# A nanobody against a DUF2577 protein

The target was a DUF2577 domain-containing protein from Eubacteriales, possibly a single domain of it.

Target sequence: MFLPEIQLSIKNYLETIKLTDYVYGEITSLSPLRIKIDQKLELPDSVIILTSNVIEKKIIVGVEEITINEGLQINDKVILLRVEKGQKFIVLSKVV

The site combined hydrophobic loop residues (Leu30, Leu33, Ile48, Ile49, Leu50, Val54, Ile55, Leu72) with a Ser31–Pro32 edge and helical Asp45 and Ser46. The binder was a 124-residue nanobody, numbered sequentially rather than by an antibody scheme.

Starting design: QVQLQESGGGLEQAGDSLRLSCAASGLTISGYTMGWFRQAPGKEREFVAYISPDGDDTYYTNSVKGRFTISRDNAKNTVYLQMNSLKPEDTAVYYCARGIGSYGTTPESNYAYWGQGTQVTVSS

Predicted structure:
Amino acid sequence: MFLPEIQLSIKNYLETIKLTDYVYGEITSLSPLRIKIDQKLELPDSVIILTSNVIEKKIIVGVEEITINEGLQINDKVILLRVEKGQKFIVLSKVV
Amino acid sequence: QVQLQESGGGLEQAGDSLRLSCAASGLTISGYTMGWFRQAPGKEREFVAYISPDGDDTYYTNSVKGRFTISRDNAKNTVYLQMNSLKPEDTAVYYCARGIGSYGTTPESNYAYWGQGTQVTVSS
């Protein structure tokens, strides 16, 4: 009888403290950077931490410039790591 | 040698104007967001302004909006901060930084390559 109530209380507590977890998002603006993670929640640029995985990158091969990473575009889907009790979000990669 | 070098800092009176310059050498600013940050005595470094790679998009922290103007000259590999209507609370070391990419972003962790800073002091 007590175990289900204890389990529910633990579950509710863990959800409240916003442990590190992943979330999906969609790019809504690039300047300033904005990422929508929920119908009601759009992350401001101030909490968005970038990784090299989502930065535009080009290399020169001979005389050609080749884009090896296009970076983020409006409407791109990304996966983010929620950290610091939900205060910061690390953009890990685009989701294709 | 890769560096960003700020210049133009000094002692000013409240209400005065001052223009900071940041010249890049050993790296290009073309294609990158550029930003200005500042650190007042005893405080954490804070965002001041950024400018998009082509100069079309600028963003300012609320306390300087309408008084400060960020600009860039990619041909000279230089970024500027025009500071008008200076206030004593603008007193800080001002840092120039290159963003890790082309996005409009304010967290300092999204900026690589930092200058040494230039002191701006505003007396009342």
């Amino acid at each position: 009888m007590f175990l289900p109530e204890i389990q529910l209380s633990i579950k509710n507590y863990l959800e409240t403290i916003k442990l590190t977890d992943y979330v999906y998002g969609e790019i809504t603006s690039l300047s300033p950077l904005r990422i929508k993670i929920d119908q009601k929640l759009e992350l401001p640029d101030s909490v968005i931490i970038l990784t090299s995985n989502v930065i535009e990158k080009k290399i020169i091969v001979g005389v050609e410039e080749i884009t090896i990473n296009e970076g983020l575009q409006i409407n791109d889907k990304v996966i983010l790591l929620r950290v610091e009790k939900g205060q910061k979000f690390i953009v890990l990669s685009k989701v294709v | 040698q890769v560096q960003l070098q700020e210049s133009g800092g000094g002692l000013e009176q409240a209400g005065d104007s001052l223009r900071l310059s940041c010249a890049a050498s050993g790296l290009t600013i073309s294609g990158y967001t550029m930003g200005w940050f500042r650190q007042a005595p005893g405080k954490e470094r804070e965002f001041v302004a950024y400018i998009s790679p082509d100069g079309d998009d600028t963003y300012y922290t609320n306390s300087v909006k309408g008084r400060f103007t960020i600009s860039r000259d990619n041909a000279k590999n230089t970024v500027y901060l025009q500071m008008n209507s200076l206030k004593p609370e603008d007193t800080a070391v001002y840092y120039c930084a290159r963003g890790i990419g082309s996005y409009g972003t304010t967290p300092e962790s999204n900026y690589a390559y930092w200058g040494q800073g230039t002191q701006v002091t505003v007396s009342s």

All structures and effects came from computation, without experimental confirmation. Each mutant was compared with the parent sequence, meaning the best design up to that point.

## CDR3 and the target's leucines

For I100L/Y103G, predicted affinity fell far below that of the parent sequence. No reliable pose emerged. Binder Ile100 had packed against target Leu50 and Ile55. Binder Tyr103 had contacted both, plus Leu30 and Leu33, and hydrogen-bonded to the target backbone at Val54 and Leu72. Glycine removed that whole side chain, plausibly the larger disturbance.

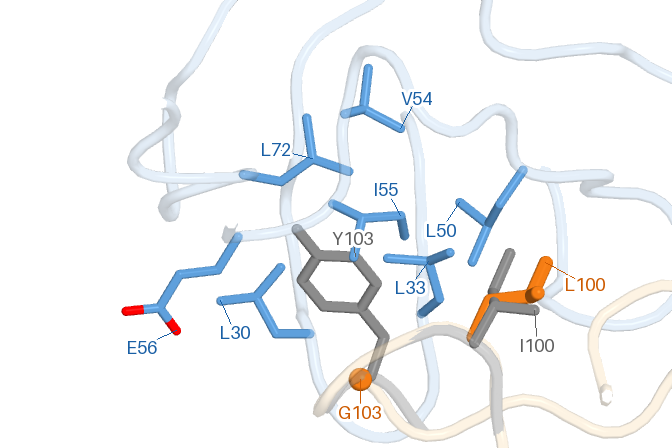
Y103G/I100L laid onto the parent pose near target Leu30, Leu50 and Ile55, with old side chains gray, new ones orange and target residues blue. In every panel, a dashed line is a polar contact in that particular model; some don't hold up in repeat predictions, and the text doesn't count them.

The predicted effect of Y50N/D57E/P107V/N110L on binding was strongly negative. The complex could not be modelled with confidence. In CDR2, Tyr50 had grazed the target and Asp57 had hydrogen-bonded to target Ser31. In CDR3, Pro107 had rested on target Asp45, Ser46 and Ile49, while Asn110 had hydrogen-bonded to the backbone of target Ile48 and Leu50, which a leucine side chain cannot do.

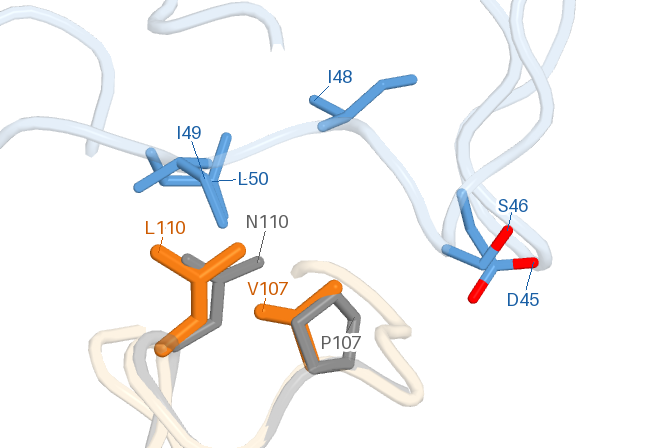
P107V/N110L laid onto the parent pose near target Asp45, Ile49 and Leu50.

Y50R/G101F/Y103F/N110G was predicted to impair binding severely. Its placement was uncertain. Binder Phe103 kept the ring but lacked the hydroxyl, Gly110 lacked the amide, and Phe101 added bulk near target Ile55. Any of these might have contributed.

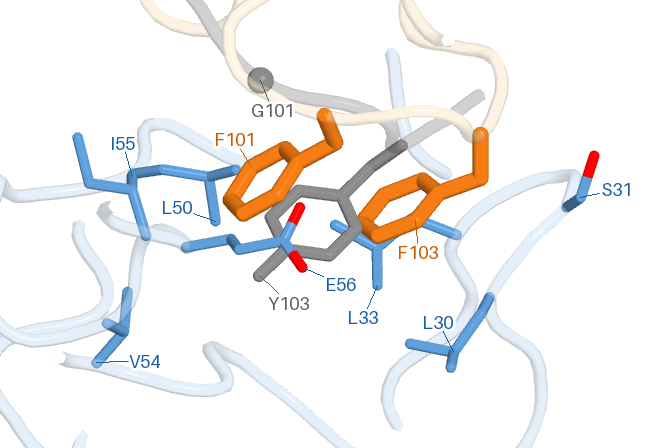
Y103F/G101F near target Leu30, Leu50, Val54 and Ile55.

## Around target Ser31 and Ile49

The D57H/S109V mutant was expected to bind more strongly and became the parent sequence. Binder His57 gave up the hydrogen bond to target Ser31 and only brushed it. Binder Val109 packed against target Ile49, which serine had scarcely reached. The added hydrophobic contact may have outweighed the lost bond, although neither replacement was tested alone.

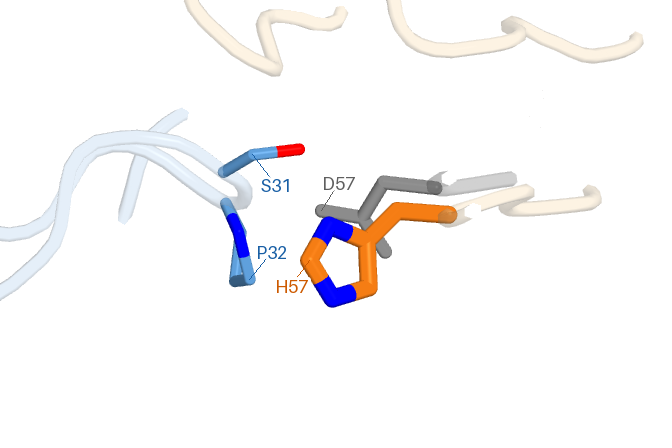
D57H beside target Ser31 and Pro32.

Y50H/Y103R/P107T/V109A left the nanobody a much weaker predicted binder. No dependable pose was found. Binder Arg103 would have brought a charge among the target's leucines, Thr107 removed the proline ring, and Ala109 shortened the side chain facing target Ile49.

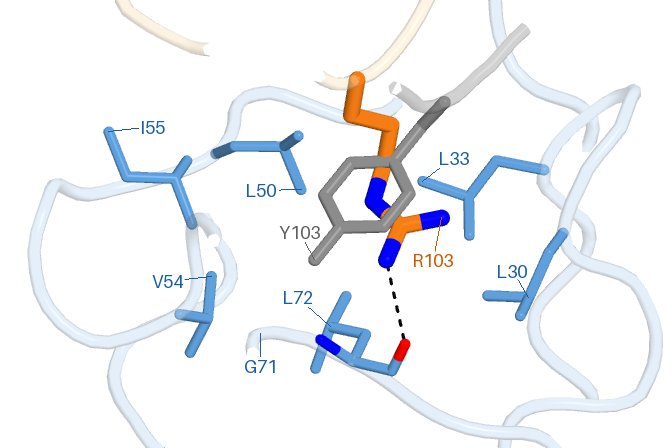
Y103R near target Leu30, Leu33, Leu50 and Leu72.

## Between target Ile55 and Asp45

The Y50R/I100K/N110M mutant lost predicted affinity. Binder Arg50 formed a salt bridge with target Asp45, and Pro107 regained a contact with target Ile49. However, binder Lys100 left target Leu50 and only skimmed Ile55, while Met110 packed on target Ile49 and Leu50 without asparagine's hydrogen bonds. The gains apparently did not cover these losses.

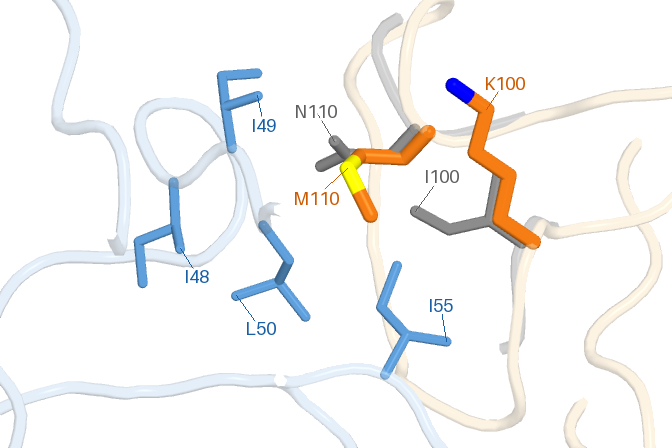
N110M/I100K near target Ile48, Ile49, Leu50 and Ile55.

With T106H/P107T, computed affinity dropped sharply. The binder had no convincing placement. Its Thr106 had hydrogen-bonded to target Asp45 through both backbone and side chain, with Pro107 lying against target Asp45 and Ser46. Replacing both may have disturbed the shape of this stretch of CDR3.

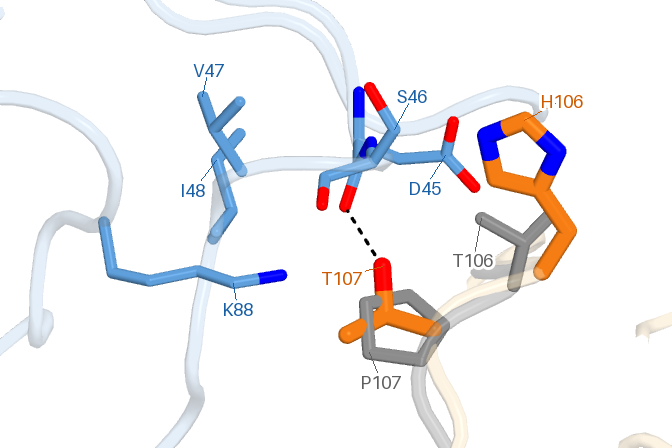
T106H/P107T near target Asp45 and Ser46.

The modelled effect of Y50L/S52N/I100E on binding was negative. Binder Leu50 made no lasting contact, and Asn52, like serine, grazed target Ser31. Binder Glu100 kept target Ile55 but lost Leu50, and Tyr103 slipped off target Ile55, though Pro107 reached target Ile49. As with lysine, a charge at position 100 probably suited this nonpolar surface poorly.

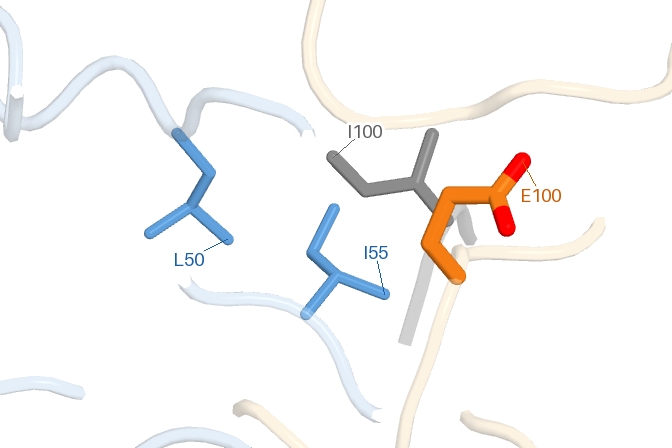
I100E beside target Leu50 and Ile55.

H57D/T106R/E108A was predicted to improve binding, and all three replacements were carried forward. Binder Arg106 kept the backbone hydrogen bond to target Asp45, added a salt bridge to it, and packed against both Asp45 and Ser46. Binder Asp57 restored the hydrogen bond to target Ser31. Position 108 had no stable contact before or after. Charge pairing was an attractive explanation, but it was not isolated.

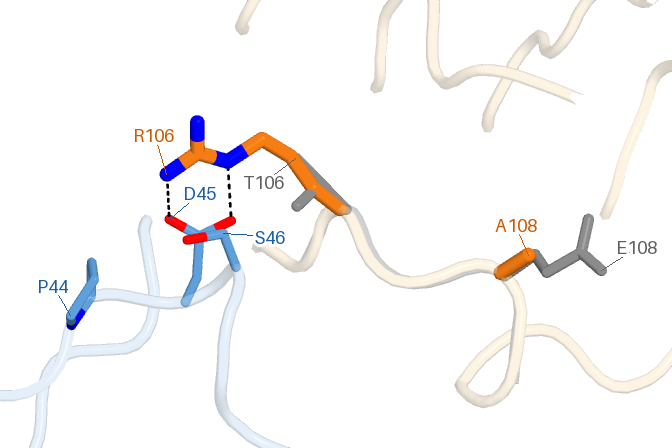
T106R/E108A near target Pro44, Asp45 and Ser46.

The T105S/R106P/P107R/N110F mutant was expected to bind far more weakly than this parent sequence. Its pose was unreliable. Binder Thr105 had been peripheral, but proline at 106 offered target Asp45 neither a positive charge nor a backbone NH. The binder's Pro107 ring and Asn110 amide were also gone.

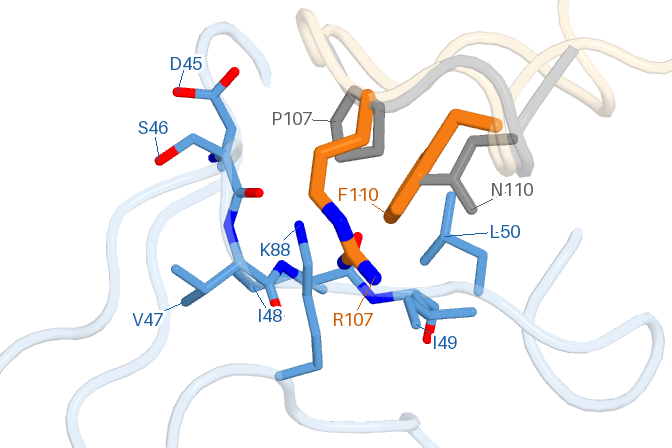
P107R/N110F laid onto the parent pose near target Asp45, Ser46, Ile48 and Leu50.

## The target's Leu30 loop and Ile49–Ile55 stretch

I100L/G104S/V109S/N110Y left a far weaker binder in the prediction. No trustworthy complex formed. Binder Gly104 had made backbone-to-backbone hydrogen bonds with target Leu30 and Leu33, a close approach that may leave no room for a side chain. The mutant also gave up Val109 and Asn110, so glycine's share remained unknown.

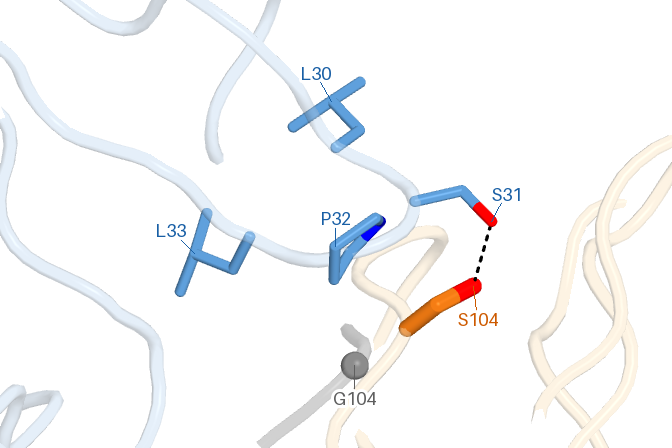
G104S near target Leu30, Ser31, Pro32 and Leu33.

The I100V/V109N mutant roughly kept its predicted affinity, and the parent sequence stayed. The smaller Val100 held target Ile55 but lost Leu50. Binder Asn109 packed on target Ile49 as valine had, and Pro107 joined it there. Position 109 thus seemed not to require a hydrophobic side chain.

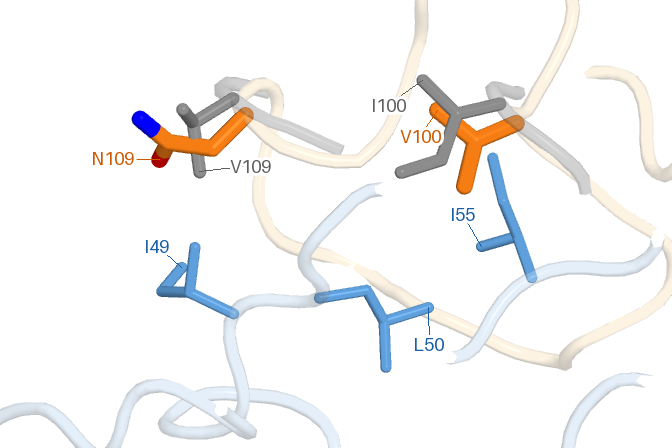
I100V/V109N near target Ile49, Leu50 and Ile55.

With Y50F/I100L, modelled affinity was essentially retained, and neither replacement was adopted. Binder Phe50 settled against target Pro32, while Asp57 lost its hydrogen bond to target Ser31. Binder Leu100 contacted target Ile55 but not Leu50. This tolerance suggested that the earlier I100L mutants had suffered mainly from their other replacements.

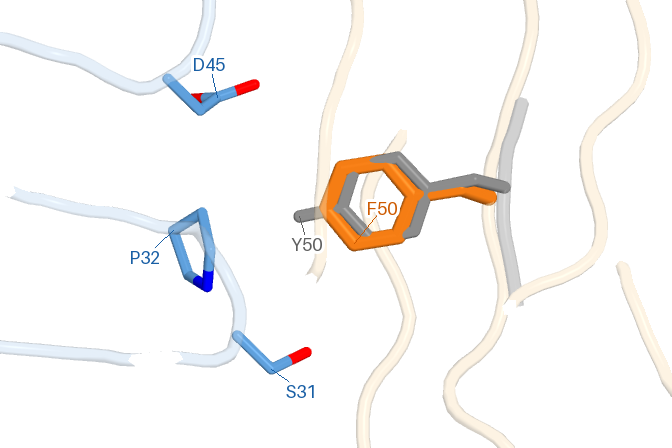
Y50F near target Ser31, Pro32 and Asp45.

The computed effect of S52N/I100V/S102P/V109N was positive, making it the parent sequence. Binder Asn52 packed on target Ser31, and Pro102 lightly touched target Leu30 and Ser31. Binder Asp57 gained contact with target Pro32, and Gly104 a backbone hydrogen bond to target Ser31. Binder Val100, Pro107 and Asn109 behaved as in I100V/V109N, while Tyr103 lost target Val54 and Ile55.

Because I100V/V109N alone had been neutral, the gain probably involved S52N, S102P or both. Proline may have stiffened CDR3 in a shape that fitted the Ser31 edge, which could also explain why Asn52 packed here but not in Y50L/S52N/I100E.

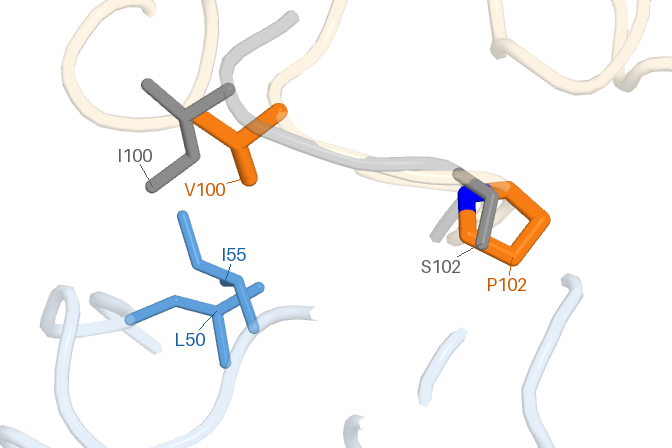
I100V/S102P with target Leu50 and Ile55.

D57K/Y103W/R106L/P107V was predicted to weaken binding greatly. No pose was well supported. Binder Trp103 was bulkier than tyrosine and lacked its hydroxyl, and Leu106 could not pair with the charge of target Asp45. Lys57 reversed the binder's charge beside target Ser31, and Val107 removed the proline ring.

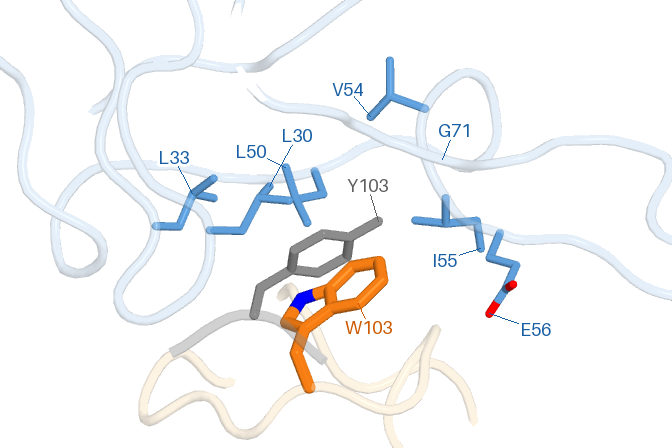
Y103W near target Leu30, Leu33 and Leu50.

The P102Q/R106N/N110D mutant was expected to bind much more weakly. Its position on the target was uncertain. Binder Gln102 released proline's backbone constraint, and Asn106 could not form the salt bridge. Asp110 resembled asparagine in shape but lacked the amide NH₂ that can donate hydrogen bonds to target backbone carbonyls.

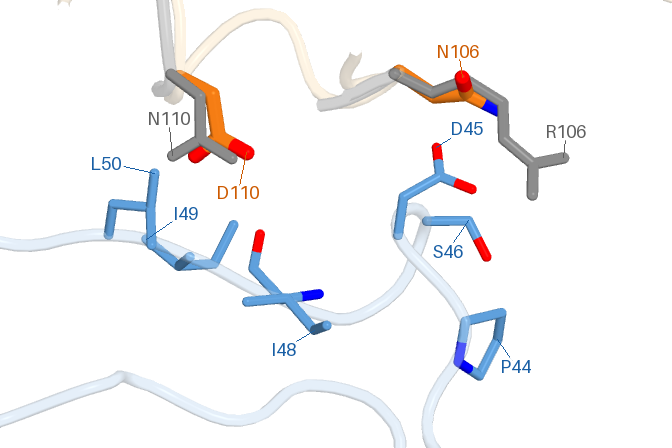
N110D/R106N laid onto the parent pose near target Asp45, Ile48 and Leu50.

## The interface as a whole

The best design carried S52N/I100V/S102P/T106R/E108A/S109N relative to the start. It was predicted to bind far better, with a confidently modelled interface.

Final design: QVQLQESGGGLEQAGDSLRLSCAASGLTISGYTMGWFRQAPGKEREFVAYINPDGDDTYYTNSVKGRFTISRDNAKNTVYLQMNSLKPEDTAVYYCARGVGPYGTRPANNYAYWGQGTQVTVSS

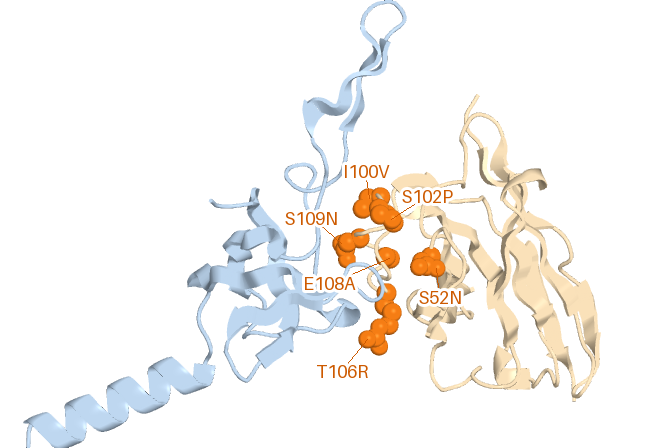
The final complex, with the target pale blue, the binder pale orange and side chains that differ from the start as orange spheres.

The predictions favored a preserved CDR3 core. Binder Tyr103 supplied a ring for the target's leucines and a hydrogen bond to the Leu72 backbone. Gly104 paired with the target's Leu30 loop, Pro107 covered target Ser46 and Ile49, and Asn110 bonded to the target backbone at Ile48 and Leu50. Every mutant altering one of these four fared worse, although always alongside other replacements.

Around that core, the predictions favored binder Arg106 opposite target Asp45, an aliphatic residue at 100 against target Ile55, and valine or asparagine at 109 against target Ile49. Binder Asn52 and Pro102 were favored together near target Ser31, whereas Asp57's hydrogen bond there appeared dispensable. The changes to avoid were charges facing the hydrophobic patch, a side chain at 104, loss of the proline at 107, and any trade of Tyr103 or Asn110 for a residue unable to reproduce its fit and hydrogen bonds.